Antibody side chains against the KorC repressor

The target is the bacterial KorC repressor protein: MIDVRPDCLLPADQGWQQPTPDEVRAVLKAADMTGGSASKFLGLSNTRVIRRWTGGDDQIPYSAWALLCAAAGLGNIWEHQNDDFSG

The starting antibody Fv, with heavy (HC) and light (LC) chains each numbered sequentially: VH: EVKLVESGGGLVKLGGSLKLSCAASGFTFSRYAMSWVRQTPEKRLELVAAIYPGNGLIYYPDTVKGLFTISRDNAKNTLYLQMSRLKSEDTALYYCTRPFSTVPALGGLAYWGQGTSVTVSS VL: DIVLTQSTSSLSASLGDRVTITCRASQDISKYLSWYQQRPDGTVKLLIYYASKLYSGVPSRFSGSGSGTDYSLTITNLEQEDIATYFCQQSYSFYAPTFGGGTKLEIK

Co-folded model of the target and the binder:
């Protein structure tokens, strides 16, 4: 079970909602990633960036979030299906 | 053309086991979440298992957790449901389903097979 | 689990009519609701996703609406082929979706 709101799985310009730190942790778990492996996967030089996202100090950028979601099996969330989903 | 064909249903005794198969074609099987949805004799629809791409995240409702096992073979484009310790409540028509999108959160089960019937005799 | 209630289990209408089928969720599902048509032979088709988006190939006489907990499917210019049972389904909990109990539509 992945405890992530579906609004976090929308295209960036079509109603995407910033995930909470808990949601970032849930996607990392679903992708079977530690902070170290996520840092390597995302091309980051420092695992502190991951800890800032999961700790709530910084908001995760859409690009990093989308790559983690794809790795977790949630699909390529940047792909448009039809119209804008924003309310 | 997307096609889903279920097989393996039949009559089985209480406490028995049965394995269902779903042959998939017409799409990149490994990119889609797949699920089993059953329709009871009372015509209620219930999802009984879902499997996601990638790490193969799996969901079961509590009613079948520990009793049903979903699996997929991406090389054979085949989805499976292993059912164990079957109860009369498991009597249903079992559908193999696929969403319209590779993004499962968008929902919308666009493709359904014809269903395979399972009858559990009391 | 999120419970979907279709308060009308059976509905009769005449050809050419407009009918509306309702679905209420036990919590806010933020438009993550789909509608399905199950014909008497058992074939199931997706009609609507995201509350109001018409799935490819579905006639425009079908439409969906709603938000929050209250959703509806409207069929205009009812045709004989619309004899079916209609189900709503939430995907707000997208790995644990649930279905409504269905509304059977008959043509008198």
């Amino acid at each position: 079970m992945i405890d992530v709101r579906p609004d976090c799985l929308l295209p960036a310009d079509q109603g995407w909602q910033q995930p909470t730190p808990d949601e970032v942790r849930a996607v990392l778990k679903a992708a079977d990633m530690t902070g170290g492996s996520a840092s390597k996967f995302l091309g980051l030089s420092n695992t502190r960036v991951i800890r800032r996202w999961t700790g709530g100090d910084d908001q995760i950028p859409y690009s990093a979030w989308a790559l983690l979601c794809a790795a977790a099996g949630l699909g390529n969330i940047w792909e448009h299906q039809n119209d804008d989903f924003s309310g | 053309e997307v096609k889903l064909v279920e097989s393996g249903g039949g009559l089985v005794k209480l406490g028995g086991s049965l394995k269902l198969s779903c042959a998939a074609s017409g799409f990149t099987f490994s990119r889609y979440a797949m699920s089993w949805v059953r329709q009871t004799p009372e015509k209620r629809l219930e999802l009984v298992a879902a499997i996601y791409p990638g790490n193969g995240l799996i969901y079961y409702p509590d009613t079948v957790k520990g009793l049903f096992t979903i699996s997929r073979d991406n090389a054979k484009n085949t989805l499976y449901l292993q059912m164990s310790r079957l109860k009369s409540e498991d009597t249903a028509l079992y559908y193999c389903t696929r969403p319209f999108s590779t993004v499962p959160a968008l929902g919308g089960l666009a493709y359904w097979g014809q269903g395979t019937s399972v009858t559990v005799s009391s | 689990d999120i419970v979907l209630t279709q308060s009308t289990s059976s509905l009769s209408a005449s050809l050419g009519d407009r009918v509306t089928i309702t679905c209420r969720a036990s919590q806010d599902i933020s438009k993550y609701l789909s509608w399905y048509q199950q014909r008497p032979d058992g074939t199931v088709k997706l009609l609507i996703y995201y509350a109001s988006k018409l799935y490819s190939g579905v006639p425009s006489r079908f439409s969906g609406s709603g938000s929050g907990t209250d959703y509806s499917l409207t069929i205009t210019n009812l045709e004989q082929e619309d004899i079916a049972t209609y189900f709503c389904q939430q995907s707000y909990s997208f790995y644990a979706p649930t279905f409504g109990g269905g509304t059977k539509l008959e043509i008198k």

All structures and binding outcomes described here are computed predictions, not measurements.

1. Problem: HC Y52 grazes target G73, and HC V103 rests against target G75 and I77. What does HC Y52F+V103I do? Solution: Predicted binding is stronger, and this becomes the working design. HC F52 packs against target G73, HC I103 against target I77 and Q81, and HC T102 gains a hydrogen bond to target E79. Closer nonpolar packing probably helps, though either swap could be responsible.

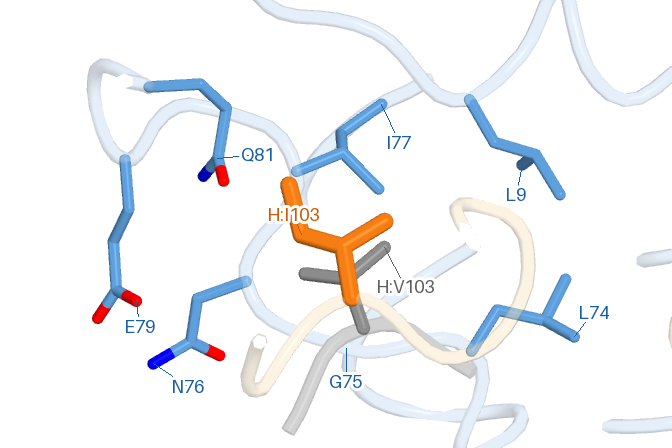
HC V103I near target G75, I77 and Q81, with the old side chain gray, the new one orange and target residues blue. Throughout, dashed lines are the polar contacts of just the one model drawn; some don't hold up in repeat predictions, and the text doesn't count them.

2. Problem: HC P53 brushes target G73, HC N55 hydrogen-bonds to the target A71 backbone, and LC Y50 lies against target F85. How does HC P53D+N55R with LC Y50W fare? Solution: The modelled interface deteriorates sharply. The binder shifts, HC R55 bonds to the target A70 backbone, and LC W50 meets target P6. Disrupted packing around target F85 may contribute.

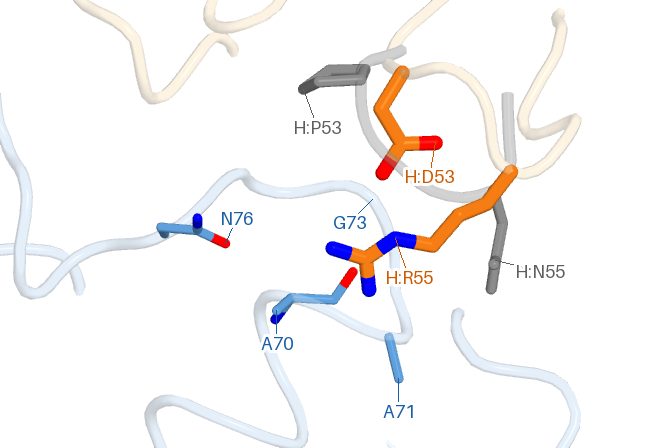
HC P53D+N55R near target A70, A71 and G73, with the old binder overlaid on the new pose.

3. Problem: HC L106 contacts target L10, Q81 and F85, LC F94 contacts target L9 and L74, and LC A96 has no steady partner. What follows from HC L106R with LC F94I+A96S? Solution: The combination is expected to enhance affinity and is carried forward. In a shifted pose, HC R106 hydrogen-bonds to the backbone of target L9, I77 and E79, while LC I94 makes only glancing contacts and LC S96 no lasting ones. Arginine's several donors plausibly anchor two target segments at once.

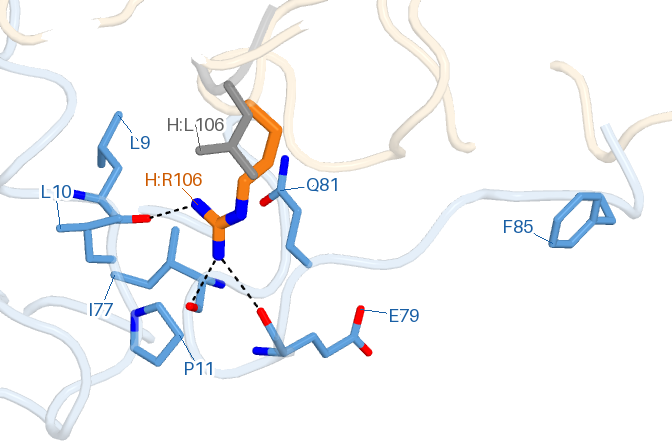
HC L106R among target L9, I77, E79 and Q81.

4. Problem: HC F52 now packs against target L74, HC I58 skims target M1, and LC Y92 rests on target P6. What about HC F52V+I58M with LC Y92W? Solution: It is inferior by the score. LC W92 adds contact with target R5, HC M58 has no stable partner, and HC V52 meets target G73 instead of L74. Valine may be too short to replace the ring.

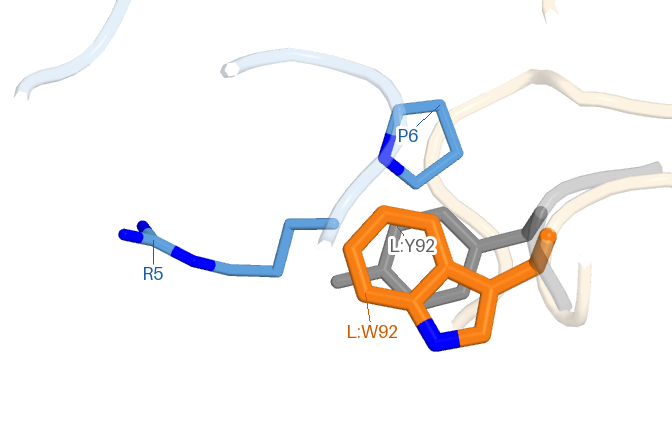
LC Y92W beside target R5 and P6.

5. Problem: HC F100 lightly touches target Q81 and D84, while HC R31 and LC P97 have no steady contacts. What does HC R31S+F100R with LC P97L do? Solution: The modelled interface improves, and all three swaps join the working design. HC R100 forms a salt bridge with target D84, which also gains a hydrogen bond from LC Y49. The other swapped positions remain unengaged, so charge pairing is the likeliest explanation.

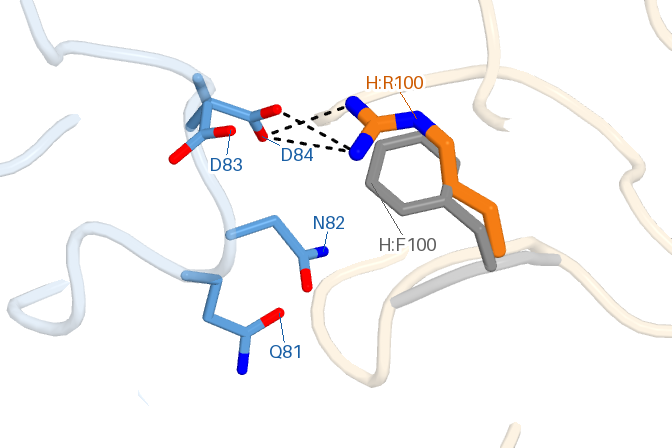
HC F100R near target Q81 and D84.

6. Problem: HC F52 contacts target L74, and HC R106 bonds to the backbone of target L9, I77 and E79. How does HC F52L+R106I compare? Solution: Predicted binding is much weaker. HC L52 only grazes the target, and HC I106 lies against target L10. Isoleucine's side chain cannot donate hydrogen bonds, probably a major part of the cost.

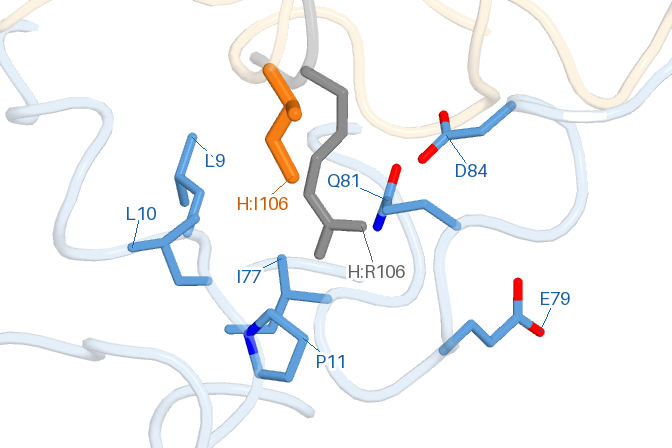
HC R106I among target L9, L10, I77 and E79.

7. Problem: HC P53 rests on target G73, and LC S91 brushes target P6. LC Y32 covers target P6 and D7, hydrogen-bonding to the latter. What happens with HC P53Q and LC Y32T+S91L? Solution: The swaps are expected to reduce affinity greatly. HC Q53 and LC L91 keep similar contacts, but LC T32 retains only target P6. Threonine seems too short to reach the aspartate.

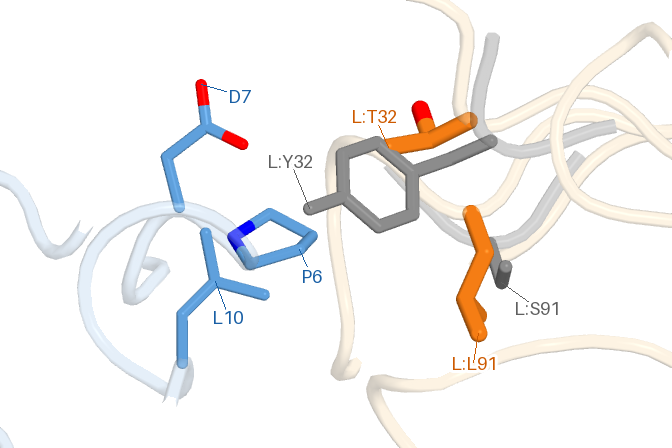
LC Y32T+S91L near target P6, D7 and L10.

8. Problem: HC Y59 contacts target M1, HC R100 pairs with target D84, and HC S101 hydrogen-bonds to target Q81. What does HC Y59F+R100T+S101H do? Solution: This design is far inferior by the score. HC F59 and T100 lose steady contact, and HC H101 bonds to target D83 instead. That bond apparently cannot offset the lost salt bridge and packing.

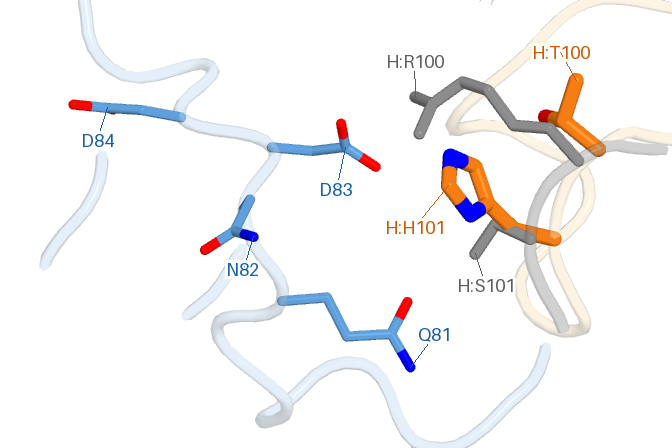
HC R100T+S101H near target Q81, D83 and D84.

9. Problem: HC P53 and P104 sit against target G73 and L74, respectively. How does HC P53Q+P104V fare? Solution: Predicted binding is weaker. Both replacements only skim the target, and HC T102 and I103 lose contacts with target Q81. The rigid prolines may hold their loops in a shape that fits.

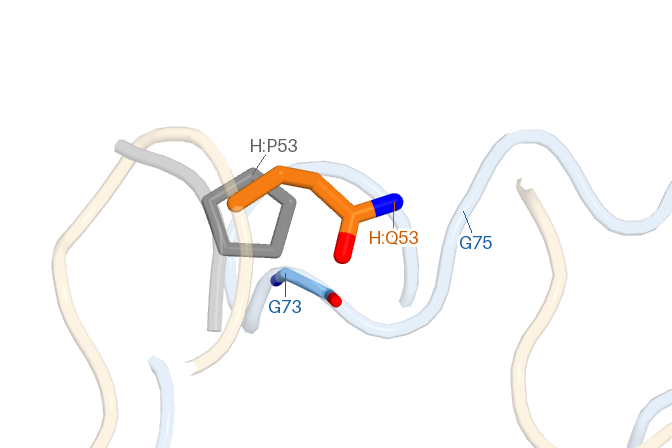
HC P53Q beside target G73 and G75.

10. Problem: HC R106 bonds to the target backbone and contacts target F85, while LC I94 now rests on target P6. What follows from HC R106L with LC I94P? Solution: The modelled interface deteriorates severely. The binder moves, leaving both new residues with only faint contacts. As in trial 6, losing arginine's hydrogen bonds is a likely cause, though proline may also distort the LC loop.

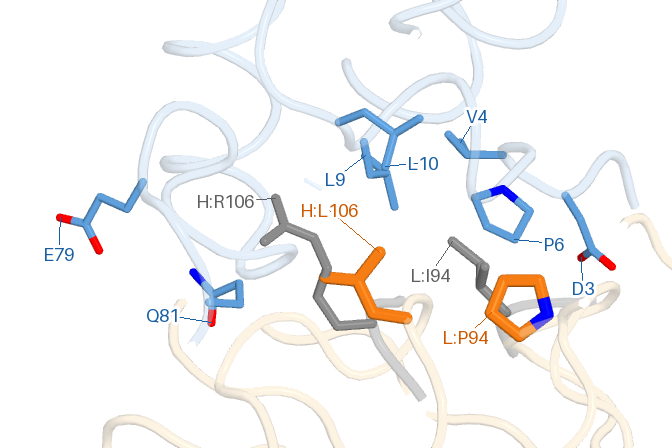
HC R106L and LC I94P near target V4, P6, L9 and Q81.

11. Problem: HC F52 contacts target L74, HC I58 grazes target M1, and HC R100 pairs with target D84. What about HC F52V+I58V+R100K? Solution: A large reduction in affinity is expected. HC V52 merely brushes the target, HC V58 has no steady contact, and HC K100 forms no salt bridge. Positive charge alone seems insufficient, and losing the ring may add to the cost.

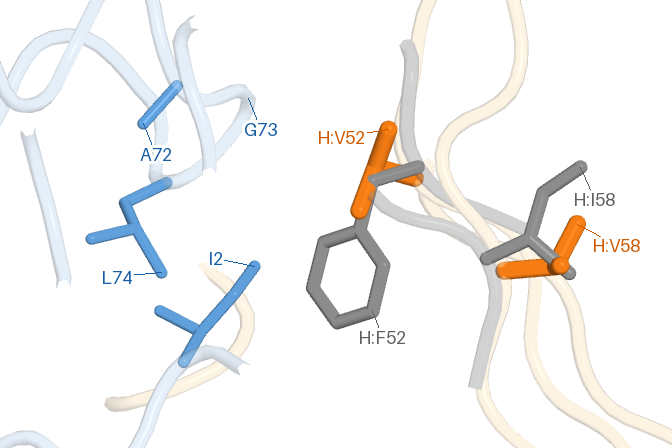
HC F52V+I58V near target I2, A72, G73 and L74.

12. Problem: HC N55 skims target A30, LC Y92 contacts target P6, and LC S93 hydrogen-bonds to target D3. How does HC N55M with LC Y92V+S93R compare? Solution: By the score, it is inferior. HC M55 stays peripheral, and LC V92 still meets target P6. LC R93 lies against target D3 without a salt bridge, so the lost hydrogen bond may matter most.

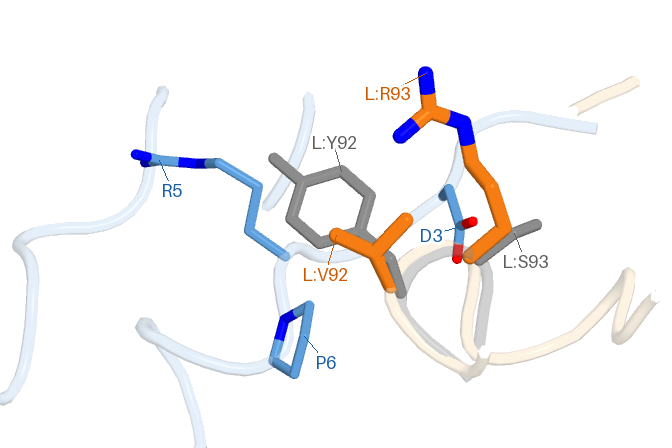
LC Y92V+S93R near target D3, R5 and P6.

13. Problem: HC R100 pairs with target D84, and LC S93 bonds to target D3. What does HC R100K with LC S93Y do? Solution: Predicted binding is far weaker. LC Y93 trades the hydrogen bond for packing against target D3 and R5. Lysine again misses the salt bridge, and LC Y49 loses its bond to target D84, suggesting that arginine's reach and geometry matter.

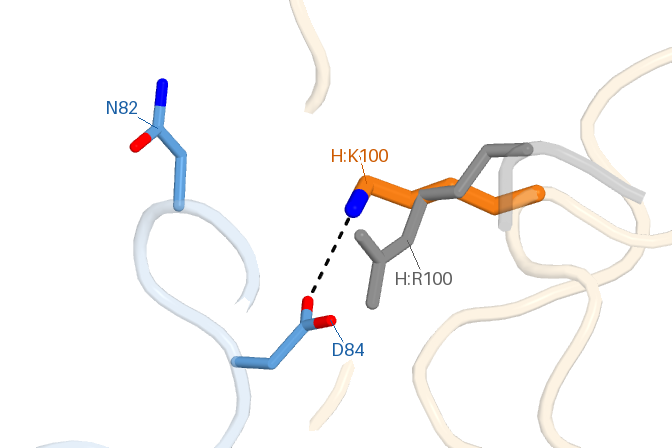
HC R100K beside target N82 and D84.

14. Problem: HC G56 grazes target A30 and A72, and LC Y32 engages target P6 and D7. What happens with HC G56Q and LC Y32E? Solution: The modelled interface deteriorates. HC Q56 makes little contact, while LC E32 brings negative charge close to target D7. Repulsion may explain why the pose moves and HC R100 loses its salt bridge.

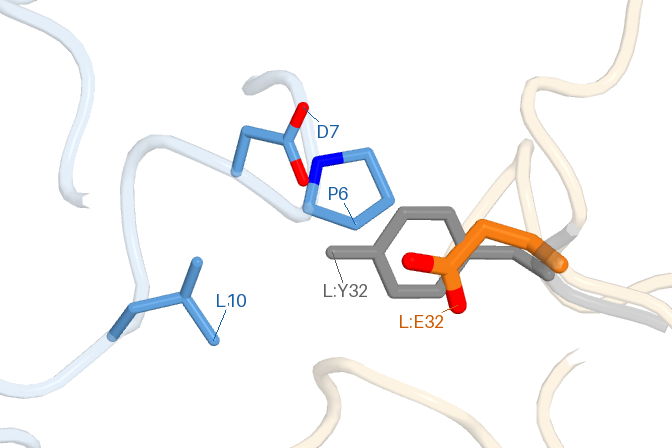
LC Y32E near target P6, D7 and L10.

15. Problem: HC Y59 contacts target M1, while LC Y32 and framework residue LC Y49 hydrogen-bond to target D7 and D84, respectively. How does HC Y59D with LC Y32F+Y49P fare? Solution: It is expected to reduce affinity substantially. HC D59 only brushes target M1, LC F32 keeps just target P6, and LC P49 meets target F85. Removing two hydroxyls that bond to aspartates probably contributes.

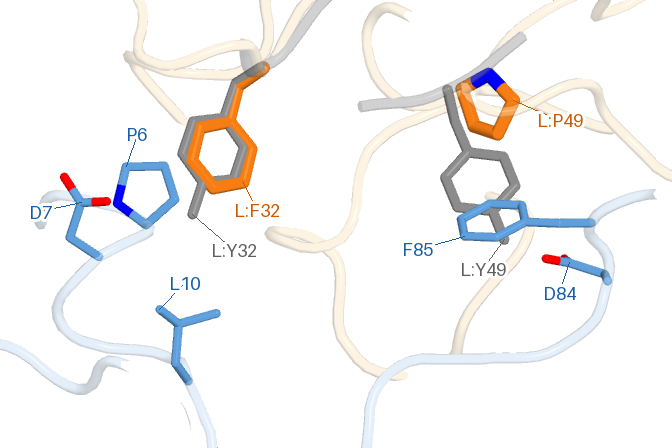
LC Y32F+Y49P near target P6, D7, D84 and F85.

The best design is the working design from trial 5, with far stronger predicted binding than the start. It carries HC R31S+Y52F+F100R+V103I+L106R and LC F94I+A96S+P97L: VH: EVKLVESGGGLVKLGGSLKLSCAASGFTFSSYAMSWVRQTPEKRLELVAAIFPGNGLIYYPDTVKGLFTISRDNAKNTLYLQMSRLKSEDTALYYCTRPRSTIPARGGLAYWGQGTSVTVSS VL: DIVLTQSTSSLSASLGDRVTITCRASQDISKYLSWYQQRPDGTVKLLIYYASKLYSGVPSRFSGSGSGTDYSLTITNLEQEDIATYFCQQSYSIYSLTFGGGTKLEIK

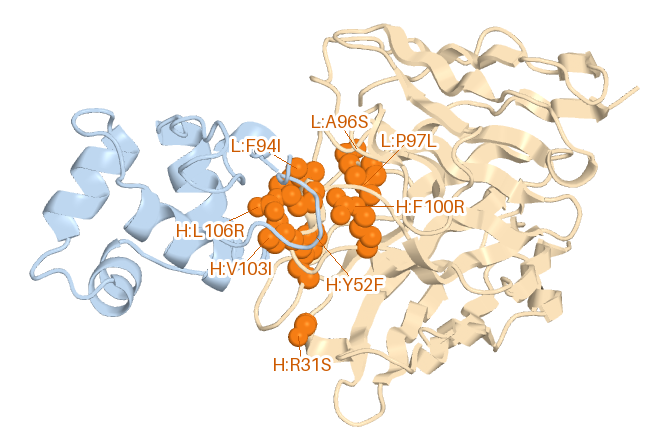
The final complex, with the target pale blue, the binder pale orange and side chains changed from the start as orange spheres.

The predictions favor arginine at HC 106 for the backbone of target L9, I77 and E79, and at HC 100 for target D84. They favor nonpolar packing by HC F52, P53, I103 and P104 along target G73 to I77, supported by HC Y59 on target M1 and LC Y92 and I94 on target P6. Hydroxyl groups suit the polar sites: LC Y32, Y49 and S93 bond to target D7, D84 and D3, respectively, and HC S101 and T102 to target Q81.

Because swaps come in groups, each position's role is an inference. Still, the predictions argue against replacing either arginine, even with lysine at HC 100, and against shrinking HC F52, replacing those two prolines, removing the bonding hydroxyls or placing an acidic side chain beside target D7.